User: What part of the target does this binder cover?

Expert: It covers a largely hydrophobic surface on an alpha/beta hydrolase from Photobacterium damselae. The 66-residue minibinder pairs its second strand with a target strand and lays its helix against a neighboring target helix. All structures and outcomes here are computed, with no experiment behind them.

User: These are the sequences.

Target: MKNLLKSVILCGSLLTSLSGCEIVKWKGQYDTHSLKKQGFSEHSLLLKEGGTLNYWQGGQGEPLLLLHGFGGSASATWLATMQELSKHYYVIAPDLLWFGKSHCLGRSNLTTQTEAIWQLLDHLKVQRVNVAGISYGGFVTYSLMARPERINKAIIIASPGPIFSDEHLAQLCQRANVKNPEELF

Starting binder: MRRRFTIRRLNEPPSPGSVPVIVVFFDDDPVFEPEYDVEVDVDDDDDDDLLDFFNRLVIRLMLRDQ

This is the structural model for those sequences.
Amino acid sequence: MKNLLKSVILCGSLLTSLSGCEIVKWKGQYDTHSLKKQGFSEHSLLLKEGGTLNYWQGGQGEPLLLLHGFGGSASATWLATMQELSKHYYVIAPDLLWFGKSHCLGRSNLTTQTEAIWQLLDHLKVQRVNVAGISYGGFVTYSLMARPERINKAIIIASPGPIFSDEHLAQLCQRANVKNPEELF
Amino acid sequence: MRRRFTIRRLNEPPSPGSVPVIVVFFDDDPVFEPEYDVEVDVDDDDDDDLLDFFNRLVIRLMLRDQ
């Protein structure tokens, strides 16, 4: 017990001597190791517009797409979900463009993000997918619902404040065949 | 700071081809007048605890459908 406590204290002191960038790098390497140990594999997809979409996949069953928020990455955001749900689902977790290991030569906007995800799902031969998106990933999820026949169910975890424009909500209503935004949620 | 989330499960789609959607809002900033299927209080004041709650929520929701 005392030796374990000393080890924890020493690790904490060592971590405080690292820069914020180095701490994020070490966490990412640890998460990568943990996921590979559980049978996840990391891949890169060459995008039609140039650049690459990095993603993790693992497990078997109905497909589940996990979309992280602004400033995140697949493993930093979804580690626990990936580890638990891969026991029951075919889990697919990309780094969204310009986050993690993903990049694109085009402009960063919602259309570019969404098209990269469609390319990924088509590459994996996934016709219908369960999707969970948080914050910015929730916006991508709404954009994917423009093809509702490709989406089985959606879990959208929104950040504080209005995150959807009236125009975006109207488009969602039209595509979901409902009269007003209250019926989407 | 204590955060409240409103979880809203849309009922079965009113027509074929509709997508079932679960949306989680912060209580402080609803997009609409909320209708509740499930309400969860989270006593959380940093990003790591909040992210952990969201992971556990997604896990629970997806396992319930198994």
């Amino acid at each position: 017990m005392k030796n374990l406590l000393k080890s924890v204290i020493l690790c904490g002191s060592l971590l405080t001597s690292l820069s914020g960038c180095e701490i994020v790098k070490w966490k990412g390497q640890y998460d990568t190791h943990s996921l590979k140990k559980q049978g996840f594999s990391e891949h890169s997809l060459l995008l039609k517009e140039g650049g690459t979409l990095n993603y993790w996949q693992g497990g078997q069953g109905e497909p589940l797409l996990l979309l992280h928020g602004f400033g995140g990455s697949a493993s930093a955001t979804w580690l626990a979900t990936m580890q638990e749900l891969s026991k029951h689902y075919y889990v697919i977790a990309p780094d969204l463009l310009w986050f993690g290991k993903s990049h694109c030569l085009g402009r960063s906007n919602l259309t570019t993000q969404t098209e990269a995800i469609w390319q990924l799902l088509d590459h994996l031969k996934v016709q219908r997918v369960n999707v969970a998106g948080i914050s910015y990933g929730g916006f991508v999820t709404y954009s994917l619902m423009a093809r509702p026949e490709r989406i089985n169910k959606a879990i959208i975890i929104a950040s504080p404040g209005p995150i959807f424009s009236d125009e975006h909500l109207a488009q969602l209503c039209q595509r979901a065949n409902v009269k007003n935004p209250e019926e989407l949620f | 700071m204590r955060r409240r989330f409103t979880i809203r499960r849309l009922n079965e789609p009113p027509s074929p081809g509709s997508v079932p959607v679960i949306v989680v809002f912060f209580d402080d900033d609803p997009v609409f007048e909320p209708e509740y299927d499930v309400e969860v209080d989270v006593d959380d004041d940093d990003d790591d605890d909040l992210l952990d709650f969201f992971n556990r929520l997604v896990i629970r929701l997806m396992l319930r459908d198994q």

I'll compare each design with the reference, meaning the best so far. What does the swap Phe32Glu do? This binder loop residue touches the target's Leu169, Pro181, Glu182 and Phe185.

Expert: Predicted binding hardly changes, so the reference stays. Glu32 finds no lasting partner, and the binder repositions, losing contacts with target Leu184 and Ile155. The aromatic ring's contacts appear dispensable.

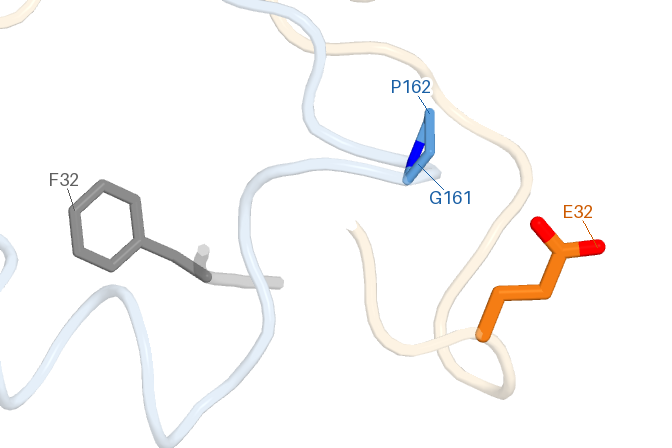
Phe32Glu near target Gly161 and Pro162, with the old side chain gray, the new one orange and target residues blue. In every panel, a dashed line is a polar contact in that particular model; the discussion ignores those that don't recur across predictions.

User: What about Phe26Pro/Asp29Val/Asn55His? In the binder, strand residue Phe26 rests against target Ser159 and Pro160, loop residue Asp29 has no partner, and helix residue Asn55 hydrogen-bonds to target Thr77 and Thr81.

Expert: That is a large predicted loss, with no reliable placement of the binder. Proline may distort the strand, and histidine may not fit asparagine's hydrogen bonds, but the effects can't be separated.

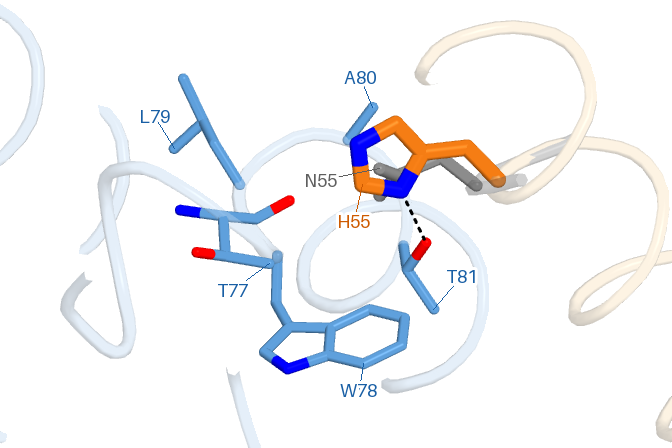
Asn55His beside target residues Thr77 through Thr81.

User: And Gly17Ile, in a binder loop that grazes target Pro148?

Expert: The prediction is about level, and the swap is not kept. Ile17 only brushes target Met145 and Ile163, probably burying too little surface to matter.

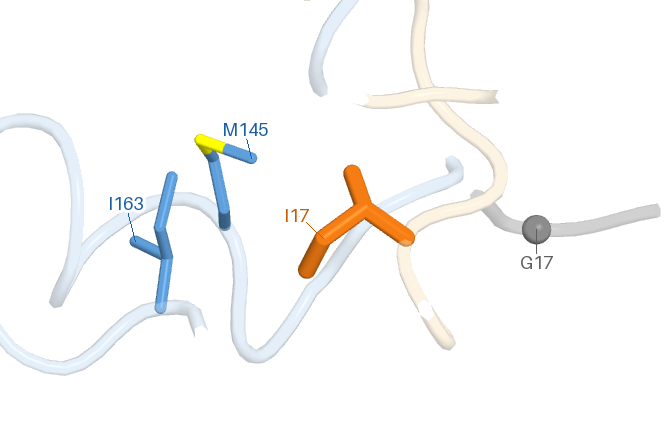
Gly17Ile with target Met145 and Ile163.

User: Next is Ser15Ala/Pro20Ile/Phe32Leu/Leu51Phe. Binder loop residue Ser15 is free, while Pro20 touches target Lys153 and pairs backbones with Ala154. Phe32 has its original contacts, and helix residue Leu51 meets target Thr77.

Expert: These swaps are predicted to destabilize the complex. Ala15 reaches target Pro148 and Ile20 touches Met145 and Ala154, but the backbone bond at position 20 disappears. Leu32 has no partner, and Phe51 merely skims target Ala76. The binder moves and its Val19 and Val21 lose hydrophobic contacts, so a loosened entry to the strand may be responsible.

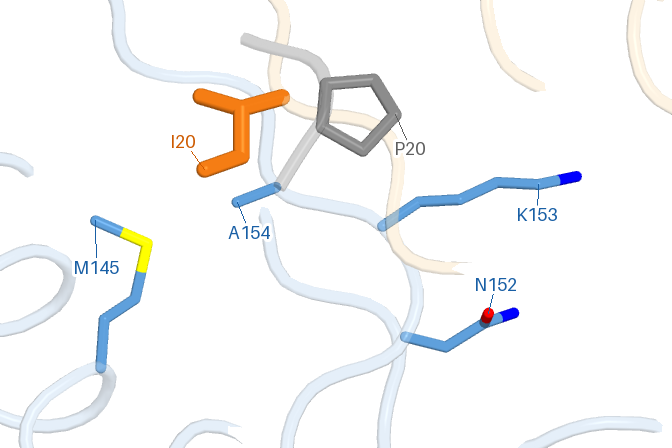
Pro20Ile with target Met145, Asn152, Lys153 and Ala154.

User: Does Ser18Leu matter? That binder loop position has no regular contact.

Expert: It makes no appreciable predicted difference and is left behind. Although the binder shifts, Leu18 also stays clear of the target, so its hydrophobic side chain apparently has nothing to bury against.

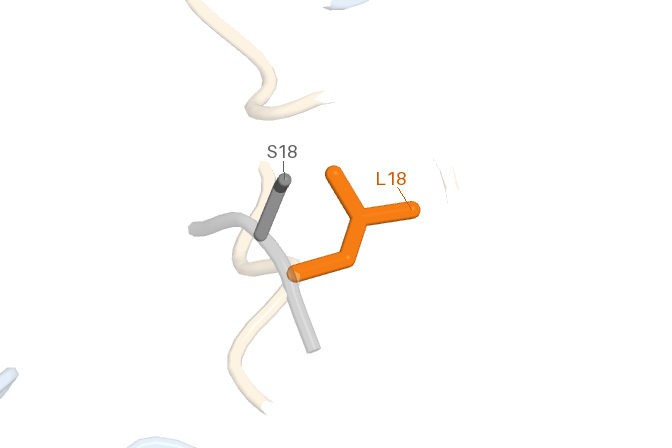
Ser18Leu, with no target residue near enough to draw.

User: How about Val19Asn? The binder's loop valine sits against target Pro148, Ile151 and Lys153.

Expert: The result is a predicted tie, leaving the reference unchanged. Asn19 hydrogen-bonds to target Arg128 and Asn152, while the binder moves and its Pro20 loses the backbone bond to target Ala154. The new polar contacts may roughly pay for what is lost.

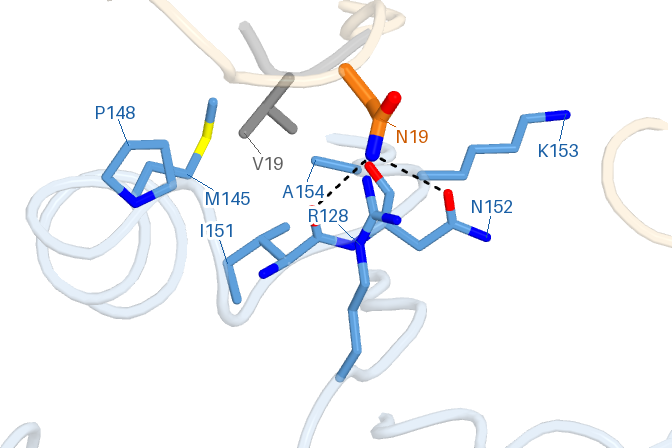
Val19Asn among target Arg128, Pro148, Ile151, Asn152 and Lys153.

User: What of Ser15Pro/Pro30Val/Val38Asp/Arg64Leu? The first two are in binder loops, the others in its third strand and helix, and none engages the target.

Expert: Predicted binding holds steady, and none is carried forward. The replacements also lack partners, which probably explains the small effect.

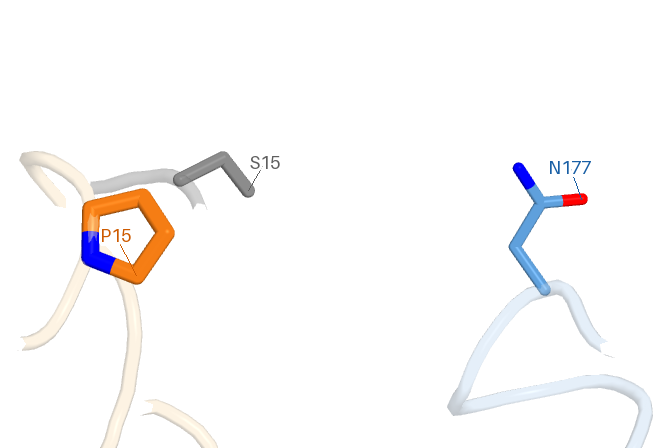
Ser15Pro with target Asn177.

User: And Val38Glu alone, at that same noncontacting position in the binder's third strand?

Expert: It gives a predicted gain and becomes the reference. Glu38 makes no lasting contact, and binder Phe32 lets go of target Pro181. The contacts don't explain the improvement.

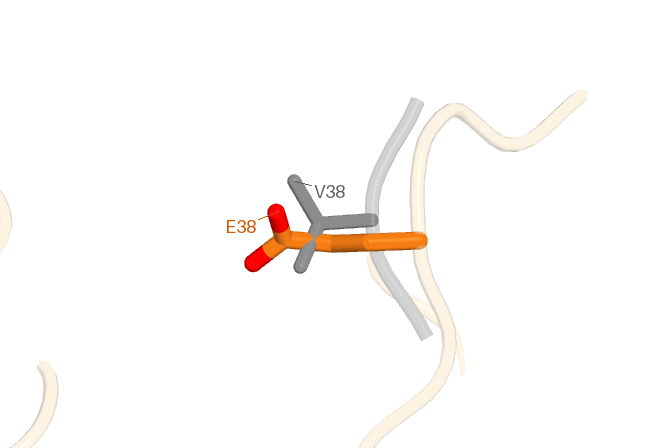
Val38Glu, with no target residue within drawing range.

User: Now take Pro30Gly/Pro34Gly/Arg64Glu/Asp65Leu. The binder's two loop prolines and helix residue Arg64 have no partners, while Asp65 forms a salt bridge with target Lys153.

Expert: Together they are predicted to stabilize the complex, and all four enter the reference. Gly30, Gly34 and Glu64 remain free. Leu65 lies against target Lys153, binder Glu12 takes over the salt bridge, and binder Val19 adds a contact with target Met145. The lysine thus gets both a hydrophobic neighbor and a countercharge, which may help, though no single swap can be credited.

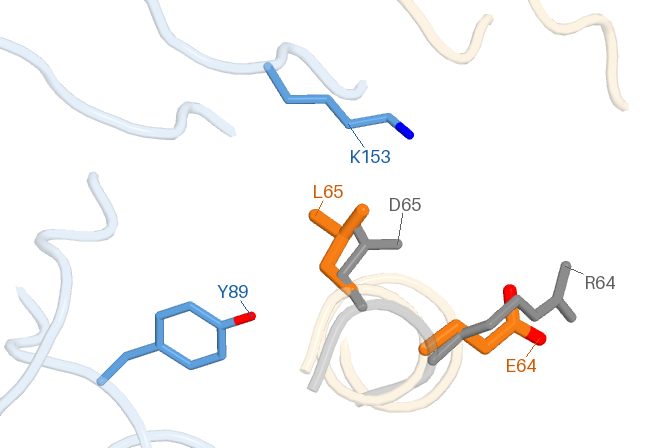
Asp65Leu and Arg64Glu with target Tyr89 and Lys153.

User: What happens with Ile22Leu/Val23Ala/Leu51Asp/Met62Ile? On the binder's strand, Ile22 bonds through its backbone to target Ala154 and Ile156 and touches Lys153, while Val23 grazes Tyr142 and Ile156. On its helix, Leu51 meets target Thr77, and Met62 nestles among target Leu64, Leu85, Tyr89, Asn130 and Ile155.

Expert: A large predicted loss follows. Leu22 keeps the backbone bonds, Ala23 makes only faint contact, and Ile62 occupies much the same pocket. Asp51 leaves target Thr77, as does a hydrogen bond from binder Asn55, and the Glu12 salt bridge breaks. Charge at position 51 or a branched residue at helix position 62 could be costly, but neither is isolated.

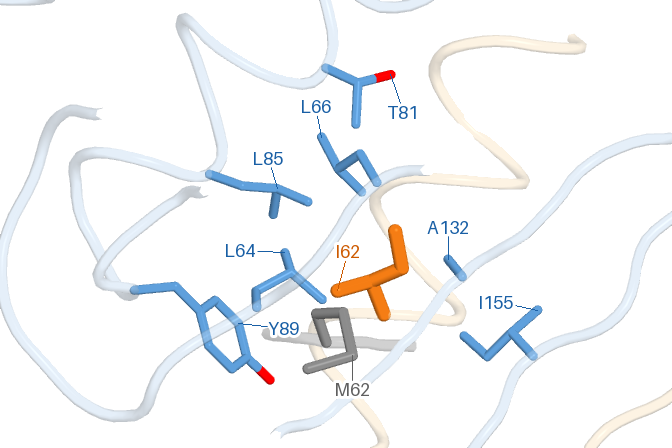
Met62Ile among target Leu64, Leu66, Leu85, Tyr89, Ala132 and Ile155.

User: Then there is Thr6Arg/Asn55Gln/Leu65Asp. Thr6, in the binder's first strand, is free. Asn55 hydrogen-bonds to target Thr77 and Thr81 and touches Ala80, and Leu65 leans on target Lys153.

Expert: This design is a predicted gain and the new reference. The binder settles differently, with Arg6 still free. Gln55 bonds to the backbones of target Thr77, Ala80 and Thr81, keeps the Thr81 side-chain bond and touches Trp78. Asp65 reclaims the Lys153 salt bridge from binder Glu12. Glutamine's extra reach plausibly suits this helix, although the three swaps share the result.

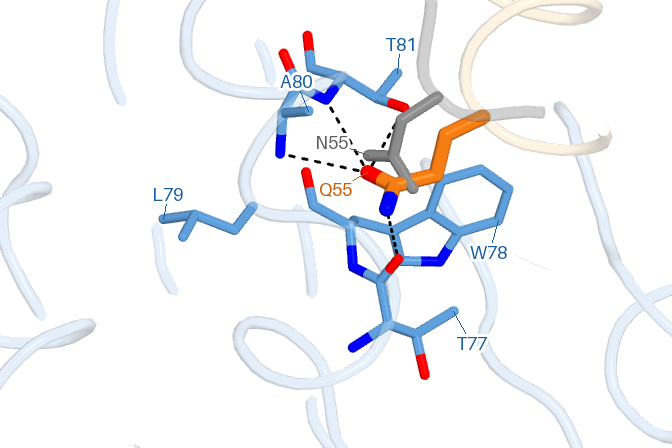
Asn55Gln beside target residues Thr77 through Thr81.

User: How does Gly17Val/Val21Phe/Phe25Ile fare? Binder Gly17 skims target Pro148. On the pairing strand, Val21 contacts target Met145, Ala154 and Ile156, and Phe25 contacts Phe185.

Expert: It is predicted to destabilize the complex severely. Val17 is free, Phe21 moves to target Ile157, and Ile25 brushes Lys153 and Ala154. Binder Ile22 now pairs with target Ala158, so the strand has been displaced, perhaps because phenylalanine overfills the valine's site.

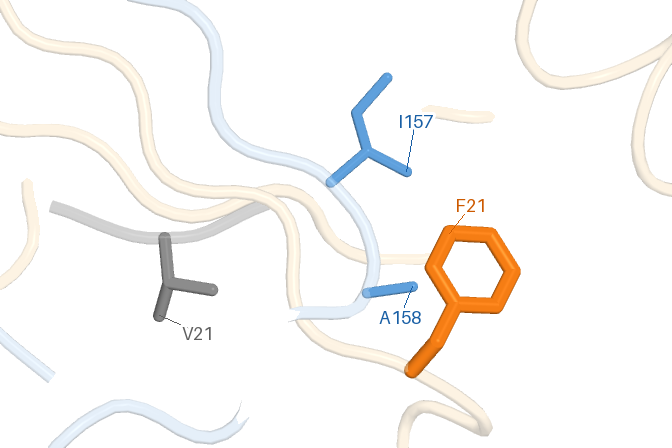
Val21Phe with target Ile157 and Ala158.

User: What about Ile22Arg by itself? The binder's isoleucine lies against target Ile155, between backbone bonds to Ala154 and Ile156.

Expert: The predicted loss is large. Arg22 hydrogen-bonds to target Tyr142 and keeps the Ile156 pairing, but loses Ala154 and Ile155. Binder Pro20 now meets target Ala158 and binder Val23 meets Lys153, suggesting that the strand has turned around. A long, charged side chain likely cannot settle in the isoleucine's hydrophobic site.

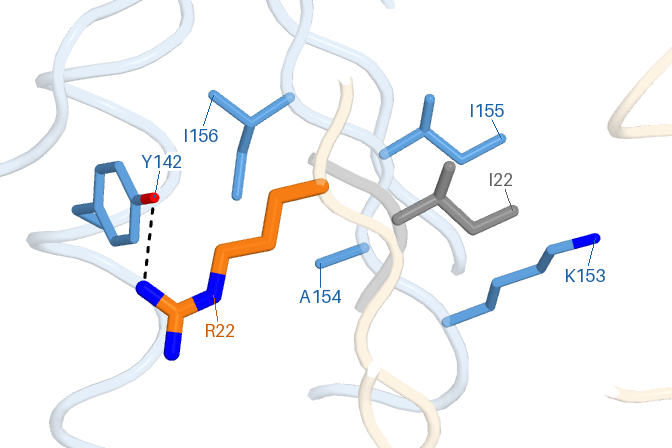
Ile22Arg with target Tyr142 and residues Lys153 through Ile156.

User: And Val19Asn/Phe26Asp/Phe32His/Asp45Tyr? Binder Val19 touches target Pro148, Ile151 and Lys153, and Phe26 covers Ser159 and Pro160. Binder loop residues Phe32 and Asp45 have no partners in this reference.

Expert: The combination brings a steep predicted loss. Asn19 bonds to target Arg128 and the Ile151 backbone, while Asp26, His32 and Tyr45 make no lasting contact. Since Val19Asn alone was neutral in an earlier reference, losing the ring at 26 is a reasonable suspect, though unproven.

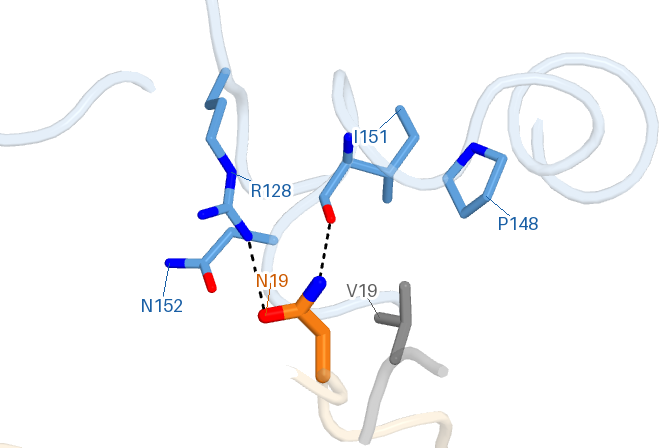
Val19Asn with target Arg128, Pro148, Ile151 and Asn152.

User: Consider Arg8Met/Ile59His/Gln66Thr. Arg8, in the binder's first strand, is currently free. Helix residue Ile59 contacts target Thr81, Glu84 and Leu85, and terminal Gln66 touches His88 and hydrogen-bonds to Tyr89.

Expert: They are predicted to destabilize the complex greatly. The binder shifts, Met8 reaches target Leu172 and Arg175, and His59 adds hydrogen bonds to Thr81. Thr66 still touches target Tyr89 but loses that bond and His88. The added contacts may not compensate for a more polar residue beside Leu85 and a shorter one at the tip.

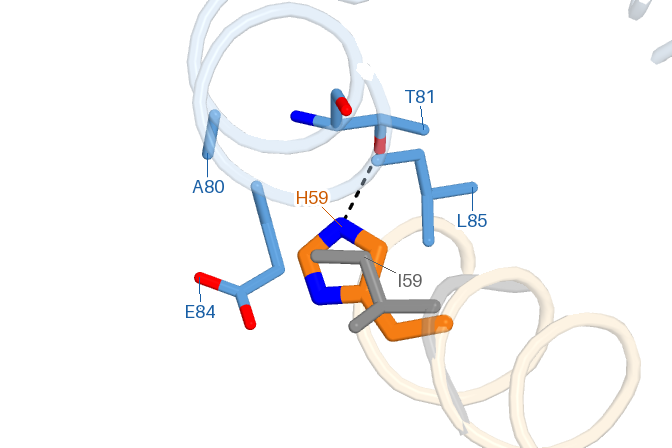
Ile59His with target Ala80, Thr81, Glu84 and Leu85.

User: What does Phe25Tyr/Phe26Tyr/Phe32Tyr do? Binder Phe25 meets target Phe185, Phe26 meets Ser159 and Pro160, and Phe32 is free.

Expert: Three added hydroxyls produce a large predicted loss. Tyr25 hydrogen-bonds to target Lys153, Tyr26 relocates to Met145, Pro148 and Ile151, and Tyr32 stays free. Binder Val19 loses its usual partners. The hydroxyls may fit the original sites poorly and favor a different strand placement.

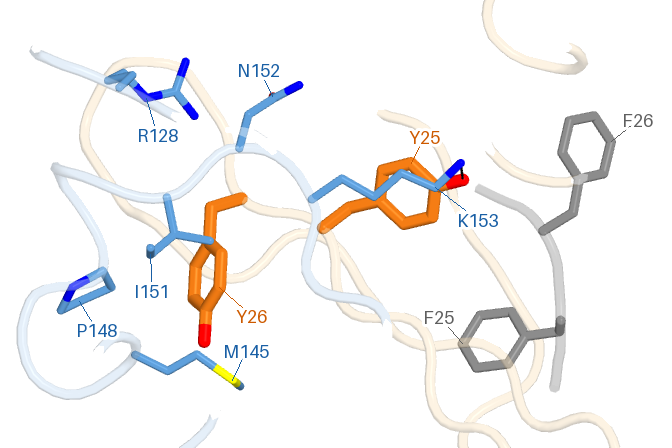
Phe26Tyr and Phe25Tyr with target Arg128, Met145, Pro148, Ile151, Asn152 and Lys153.

User: How about Arg8Asp/Ile22Lys/Phe32Trp/Glu35Gln? Binder Ile22 holds its place along target Ala154 to Ile156, while Arg8 and loop residues Phe32 and Glu35 have no partners.

Expert: Here the predicted loss is heavy. Lys22 turns to target Tyr142 and keeps only the Ile156 backbone pairing as the binder moves. The other three stay free. The resemblance to Ile22Arg suggests that charge at 22 is the main problem.

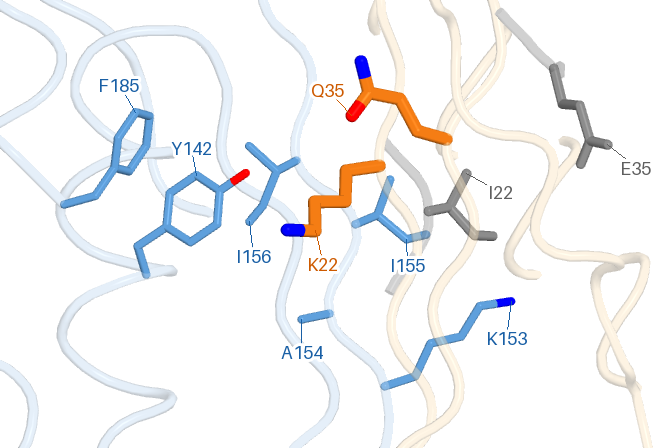
Ile22Lys and Glu35Gln with target Tyr142, Lys153 through Ile156, and Phe185.

User: And Asp48Leu/Asp49Val/Leu51Met, near the start of the binder's helix? The aspartates have no partners, and Leu51 touches target Thr77.

Expert: These are predicted to destabilize the complex markedly. Leu48 and Val49 stay off the target, while Met51 switches to target Ile134 in a shifted arrangement. Aspartates often steady the beginning of a helix, so removing them may hurt, but the contacts alone don't settle it.

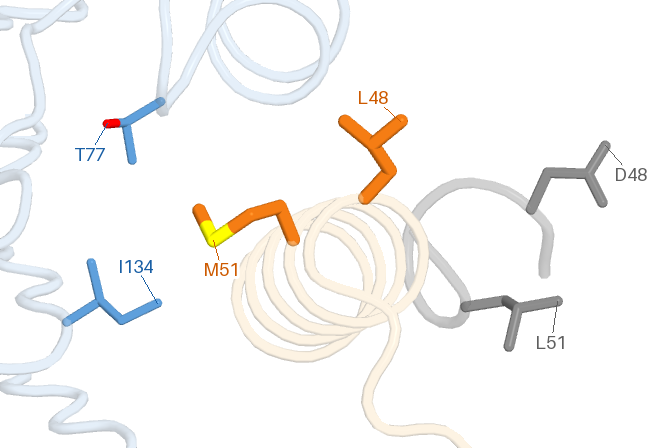
Leu51Met and Asp48Leu with target Thr77 and Ile134.

User: Which design comes out best?

Expert: The reference reached with Thr6Arg/Asn55Gln/Leu65Asp is best, a large predicted gain over the start with a confidently modelled interface. Because position 65 returns to aspartate, its net swaps are Thr6Arg/Pro30Gly/Pro34Gly/Val38Glu/Asn55Gln/Arg64Glu.

Final binder: MRRRFRIRRLNEPPSPGSVPVIVVFFDDDGVFEGEYDEEVDVDDDDDDDLLDFFQRLVIRLMLEDQ

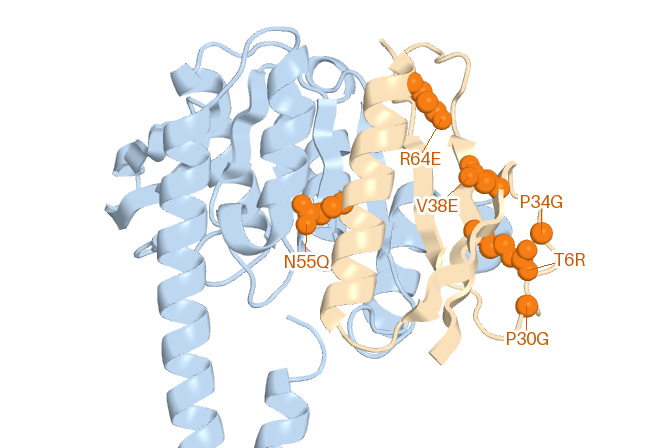
The final complex, with the target pale blue, the binder pale orange and side chains that differ from the start as orange spheres.

User: So what does this target want from a binder?

Expert: The predictions favor a hydrophobic strand whose Pro20, Ile22 and Val24 pair backbones with target Ala154, Ile156 and Ala158. Binder position 22 has the clearest need for a nonpolar side chain. With less direct support, they favor a compact valine at 21 and phenylalanines at 25 and 26.

On the binder's helix, they favor hydrophobic Leu51, Phe54, Val58, Ile59, Leu61, Met62 and Leu63, although none is varied alone. Polar residues fit where they have partners: Gln55 against target Thr77, Ala80 and Thr81, Asp65 against Lys153, and Gln66 against Tyr89. Binder loop positions 17, 18, 19 and 32 tolerate the single swaps tried.

They argue against positive charge at binder position 22 and, more tentatively, against bulk at 21, replacing the rings at 25 and 26, or making the start of the helix more hydrophobic. New hydrogen bonds are not enough when the strand loses its alignment.